User: How does a small protein grip a surface where greasy leucines and a tyrosine lie among charged side chains? That is the problem at this site on a bacterial 2'-5' RNA ligase family protein.

The target sequence is: MPRLSGLYRFAPPLDASGNRMRRDGRSTDGWLIIQCDPDVGRYLRRLRMLERRAAPPLADPLWGAHVSVVLGETLPDPRHWNDREGRVVEFEYVHPPREVDQYAFFPVICEEALEYRESLGLPREPRWPLHLTFGNFK

The starting 78-residue minibinder is: MSSDEEEDRAFVRRYVSKKNPAKRRRILSLMKAMRKFPKMSISDQIKLLRSMTPEEYRLLMRHERELEEERRRRGGRR

Predicted structure:
């Protein structure tokens, strides 16, 4: 099964200027992602566009190729929040890629991320199964 | 030896350990294949890209960017 790595990134920005506030007044302060090297995203989008030439081109997601691990969930145990900023995380991703709404992604297997969710007191499994977003339409 | 081959070998010496000669040969082989990439069929392009690991692809992209930067420096109008 193919593997990739990325870095844990807490509270990622909502736009290129560093804004962390959504229009509904919520922020990404409680968000955690695994962010891949920009070349990983370029690779995955290049391969997908070659495989699906008739499909619309894919744009780079705001955070590049990434896996969302925590999405603003209330933490029963916040003591270790932020502890992993910048740490390398390895995960497996599952072919073929899928497309839902405007996003292209791969299912992901990452035990370390699920264990970290548990250490924060969260349910081990997020509501949306772990996935590597690598592209969007538009 | 062509200057393309010299540039490939120089890159590999900088970024791939000499203690791993199989990896050096593998990366050089991929660099050679990538020179033919624009003229490959789409099926062959997909096969080549799928055959790589993420680390291999990252090295190839770094090499391509360094070559492109070098061409801009030398090809600027002066």
């Amino acid at each position: 099964m193919p593997r990739l790595s990325g870095l844990y990134r807490f509270a990622p920005p909502l736009d290129a200027s560093g804004n962390r506030m959504r229009r509904d007044g919520r922020s990404t302060d409680g968000w955690l992602i695994i962010q891949c090297d920009p070349d990983v995203g370029r690779y995955l989008r290049r391969l997908r566009m070659l495989e699906r030439r008739a499909a619309p081109p894919l744009a780079d997601p705001l955070w590049g190729a990434h896996v969302s691990v925590v999405l603003g969930e209330t933490l029963p145990d916040p003591r270790h929040w932020n502890d992993r900023e910048g740490r390398v995380v390895e995960f497996e991703y599952v072919h073929p890629p899928r497309e839902v709404d405007q996003y292209a992604f791969f299912p992901v297997i990452c035990e370390e991320a699920l264990e970290y969710r548990e250490s924060l007191g969260l349910p081990r499994e997020p509501r949306w199964p772990l996935h590597l977003t690598f592209g969007n339409f538009k | 030896m062509s200057s393309d081959e010299e540039e490939d070998r120089a890159f590999v010496r900088r970024y791939v350990s000499k203690k791993n000669p199989a990896k050096r040969r593998r990366i050089l082989s991929l660099m050679k294949a990538m020179r033919k990439f624009p003229k490959m069929s789409i099926s062959d392009q997909i096969k080549l890209l799928r055959s790589m690991t993420p680390e291999e692809y990252r090295l190839l992209m770094r090499h391509e960017r360094e070559l492109e930067e070098e061409r801009r420096r030398r090809g600027g109008r002066r």

Expert: It has to cover the nonpolar patch while accommodating the charges. The target offers a helical face running from D39 to E51, flanked by L4, D37 and R53, and the binder meets it mainly with its third and fourth helices. All structures and binding effects here are computed predictions, not experimental findings. Each variant is compared with the incumbent, the best design so far.

User: Is binder change I42T worth keeping for binding?

Expert: Not especially; predicted binding barely changes. Isoleucine packs against target R53, whereas threonine hydrogen-bonds to it, apparently an even trade. The starting design remains the incumbent.

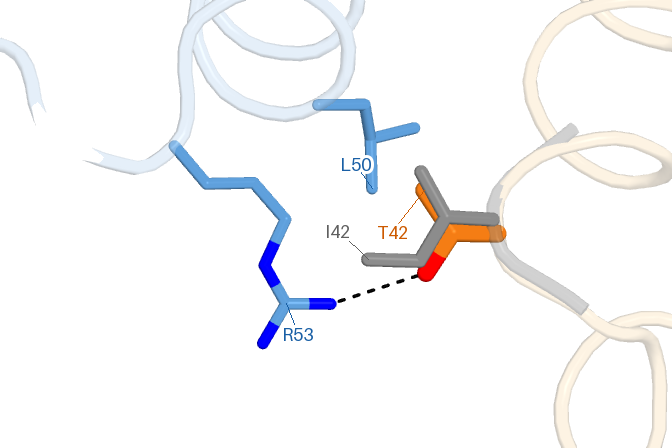
I42T near target L50 and R53, with the old side chain gray, the new one orange and target residues blue. The close-ups each come from a single predicted structure, whose polar contacts are dashed; the description keeps to bonds found in a majority of the models.

User: Which way does affinity move with F37D+I42Q+L49F+Y57H?

Expert: Sharply downward in the prediction, with no reliable pose. The original residues pack against target Y43, R46, L47 and R53. Disturbing so much packing is plausibly costly, but no single change can be blamed.

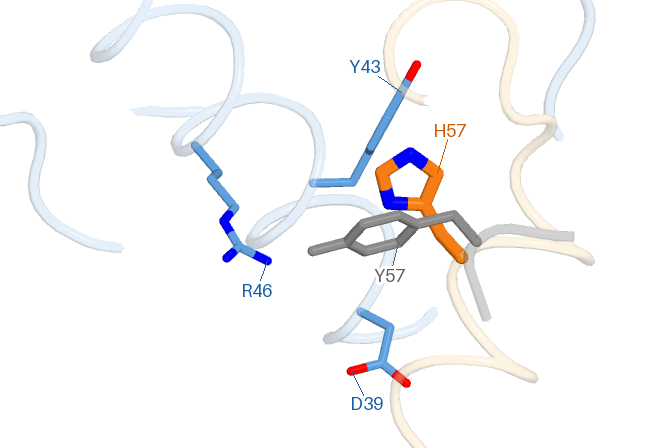
Y57H, overlaid on the earlier pose, with target D39, Y43 and R46.

User: How does I42T+I46L+L49E+Y57L compare with the incumbent?

Expert: It is predicted to bind far worse, and its placement is uncertain. Binder L49 normally rests against target R46 and L47, so glutamate could put a charge in a greasy spot. That is only a suspicion, since the changes come together.

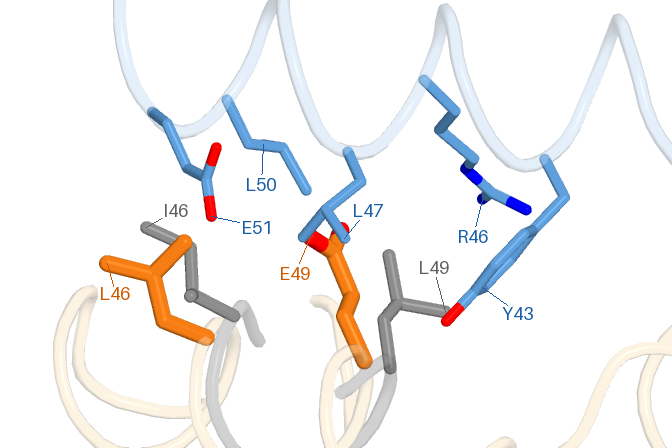
L49E and I46L, overlaid on the earlier pose, with target Y43, R46, L47, L50 and E51.

User: In what direction, if any, does Q45T move binding?

Expert: Steeply downward, as modelled, leaving no trustworthy pose. Binder Q45 only grazes target L50, so contacts don't explain this. Threonine branches close to the backbone and may unsettle the third helix.

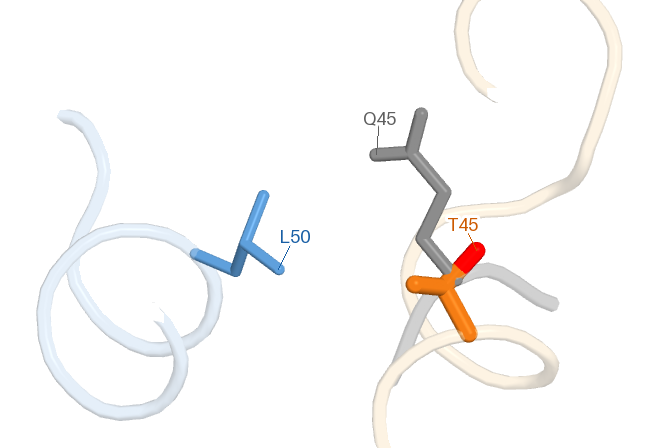
Q45T beside target L50.

User: Would L60I be worth adopting?

Expert: Not particularly; computed binding is about the same. Neither side chain touches the target consistently, and the incumbent stays.

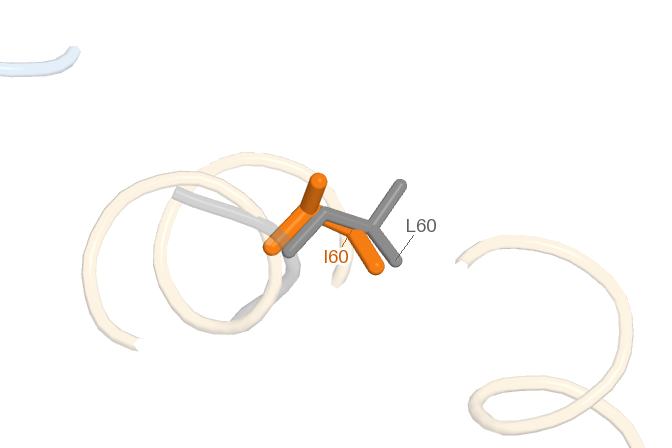
L60I, with no target residue close enough to draw.

User: Where does affinity go with F37Y?

Expert: Downward, by prediction. Phenylalanine packs against target R46, while tyrosine only brushes R46 and L50. Binder L49 also loses touch with target L47, suggesting that the added hydroxyl disturbs the local fit.

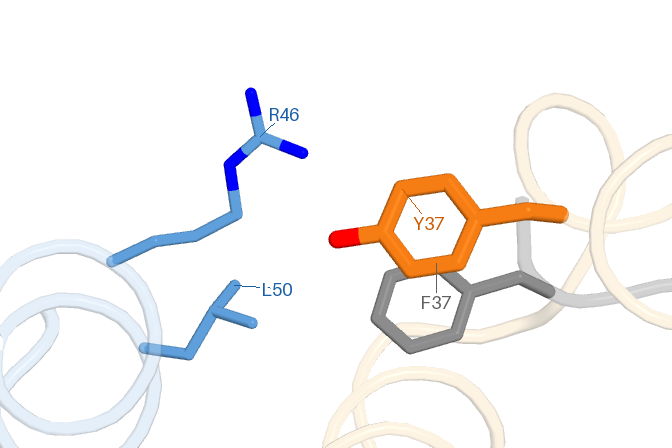
F37Y with target R46 and L50.

User: How does the binder compare after Y57K?

Expert: It is expected to bind far worse, with no credible pose. The tyrosine lies against target Y43 and hydrogen-bonds to R46. Lysine removes the ring and brings positive charge near that arginine, and either could hurt.

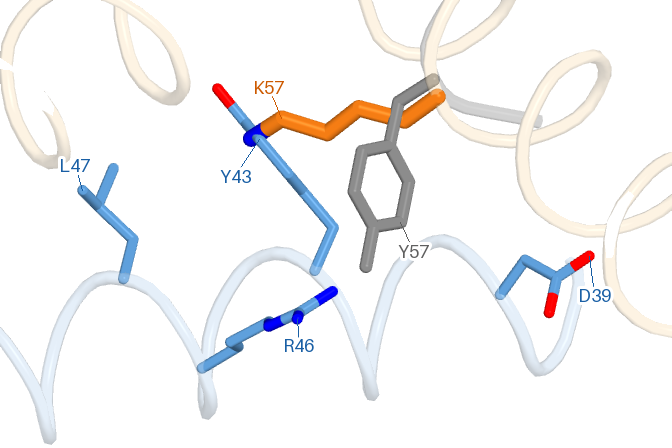
Y57K, overlaid on the earlier pose, with target D39, Y43, R46 and L47.

User: Does H63I shift binding either way?

Expert: Strongly upward in the model, making this the new incumbent. Neither residue steadily touches the target, yet binder L49 and M52 gain packing against target Y43, while binder I42 leaves R53. The effect looks indirect, perhaps through better packing within the binder.

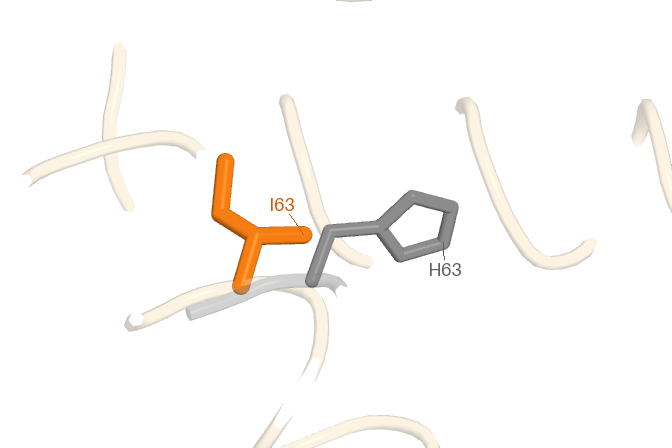
H63I, with no target residue within drawing range.

User: Is L49D worth keeping?

Expert: No, predicted binding falls sharply and no dependable pose emerges. The leucine now packs against target Y43, R46 and L47, and its backbone hydrogen-bonds to Y43. Aspartate is shorter and costly to strip of water, probably a poor match despite the nearby arginine.

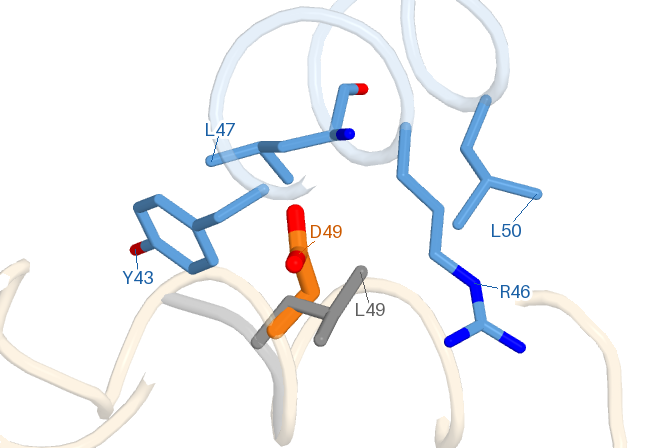
L49D, overlaid on the earlier pose, with target Y43, R46, L47 and L50.

User: Which direction does affinity take with P54I?

Expert: Far downward, as computed. Isoleucine touches target L4, V40 and Y43 just as proline does, but binder M52 loses its packing and backbone hydrogen bond with Y43. Proline's rigid ring may hold the neighboring loop in position.

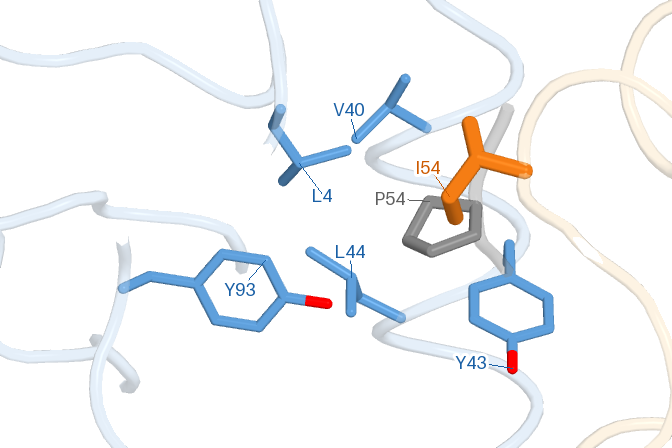
P54I among target L4, V40, Y43, L44 and Y93.

User: How does E68R measure up to the incumbent?

Expert: It is predicted to bind comparably and is not retained. The charge reversal occurs away from any steady target contact, and binder E55 gains packing against target L4 without evident benefit.

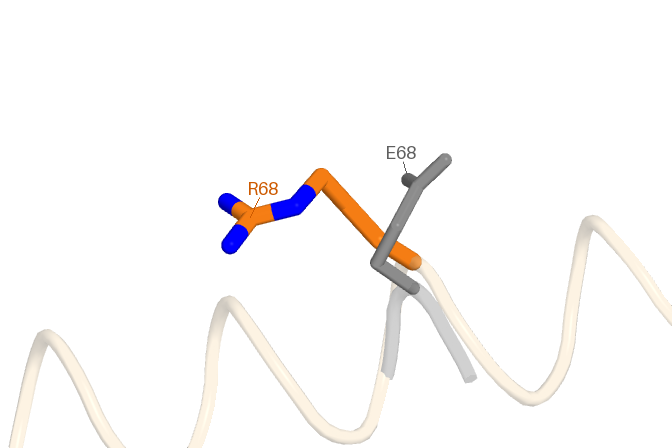
E68R, with no target residue near enough to show.

User: In what direction does S2L+S29R+Y57F+L60V move binding?

Expert: Upward in the prediction, and the whole set enters the incumbent. Only position 57 steadily touches the target: phenylalanine gives up the hydrogen bond to R46, stays against Y43 and adds packing against D39. Binder M52 loses its packing with Y43. The tyrosine hydroxyl seems dispensable here, though no individual change can take the credit.

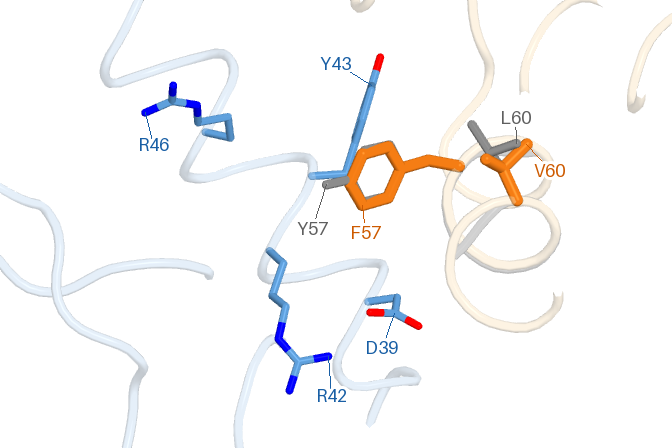
Y57F and L60V with target D39, R42, Y43 and R46.

User: Is R58A worth adopting?

Expert: Yes, modelled binding improves, giving a new incumbent. Arginine's initial salt bridge to target D37 is already absent, and alanine preserves the packing against D37 and D39. Binder E55 gains contact with target L4 and a hydrogen bond to the backbone of S5. The small, helix-friendly side chain may let the helix settle closer.

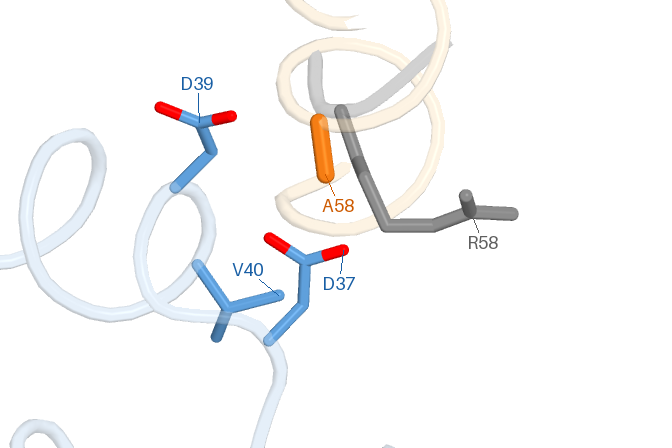
R58A with target D37, D39 and V40.

User: Which way does R50F send affinity?

Expert: Steeply downward, by prediction. Both side chains pack against target L47 and E51, but only arginine forms a salt bridge with E51. Losing that charge pair is the likely cost.

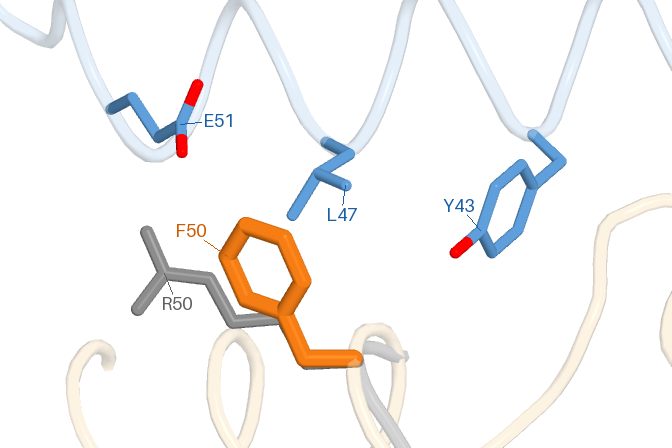
R50F with target Y43, L47 and E51.

User: How does the binder fare against the incumbent after P54Q?

Expert: It is expected to bind far worse, without a convincing pose. Glutamine brings a flexible, polar side chain to the spot where proline nestles against target L4, V40 and Y43. Since nonpolar isoleucine also fares badly, proline's shape probably matters beyond its greasiness.

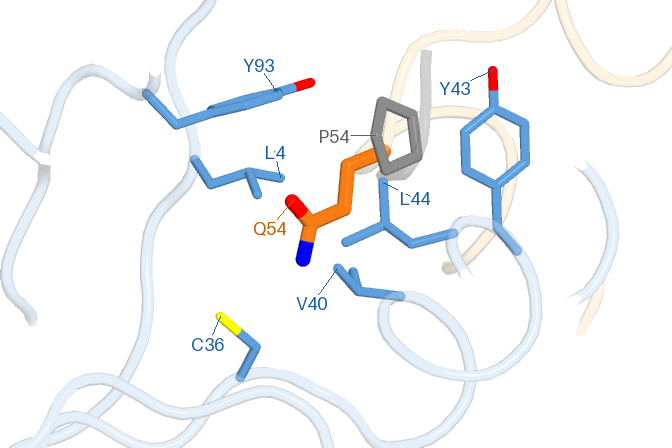
P54Q, overlaid on the earlier pose, with target L4, C36, V40, Y43, L44 and Y93.

User: In what direction, if any, does I46M move binding?

Expert: None; computed binding stays put, as does the incumbent. Methionine maintains isoleucine's packing against target L50 and reaches E51 too, with no apparent gain.

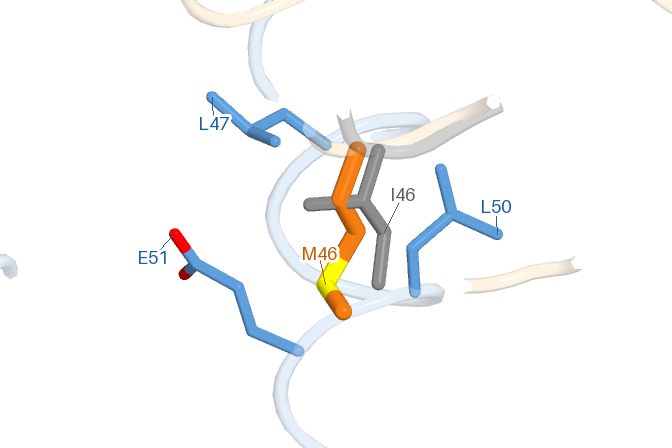
I46M with target L47, L50 and E51.

User: Would I46K be worth keeping?

Expert: Not especially; predicted binding hardly moves, so it is left out. Lysine packs against target L50 and E51 without forming a salt bridge, and binder I42 and Q45 also settle against L50. Its hydrocarbon stem presumably substitutes for isoleucine while its charge stays in water.

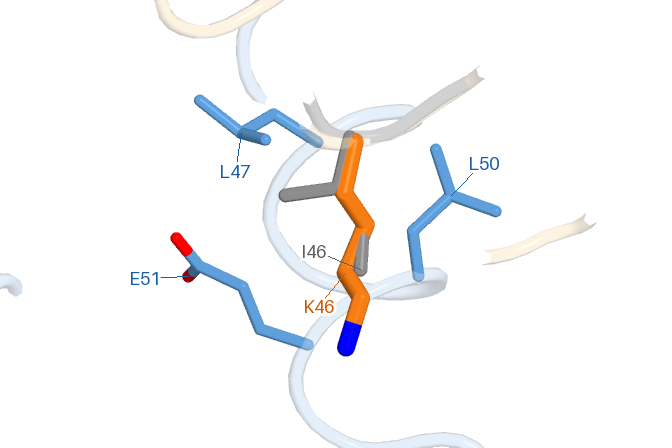
I46K with target L47, L50 and E51.

User: Which design comes out best overall?

Expert: The one carrying S2L+S29R+Y57F+R58A+L60V+H63I. It is predicted to bind far better than the start, with a confidently modelled interface.

Its sequence is: MLSDEEEDRAFVRRYVSKKNPAKRRRILRLMKAMRKFPKMSISDQIKLLRSMTPEEFALVMRIERELEEERRRRGGRR

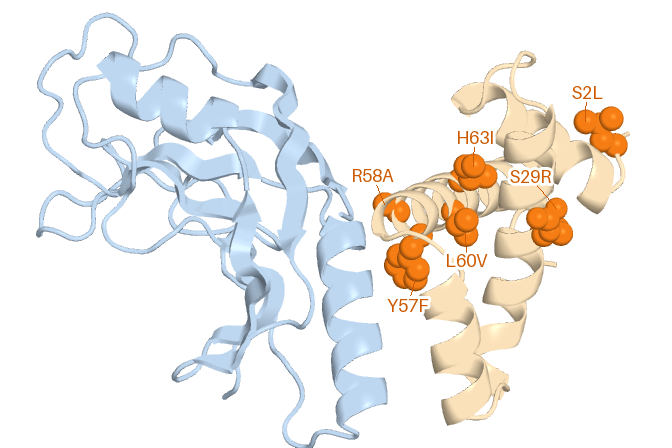
The final complex, with the target pale blue, the binder pale orange and side chains that differ from the start as orange spheres.

User: So what does this target want from a binder?

Expert: The predictions favor nonpolar packing around target Y43: leucine at binder position 49, proline at 54 and an aromatic ring at 57, supported by backbone hydrogen bonds from binder L49 and M52. Around that center they favor arginine at binder 50 to pair with target E51, and small alanine at 58. In the best model, binder R62 and R65 also pair with target D37 and D39, and binder E55 reaches the backbone of target S5, though these positions are untested.

Binder positions 42 and 46 tolerate some variety, while isoleucine at 63 is favored despite lacking steady target contact. The predictions argue against an acid at binder 49, lysine at 57, phenylalanine at 50, tyrosine at 37, threonine at 45, and replacing the proline at 54.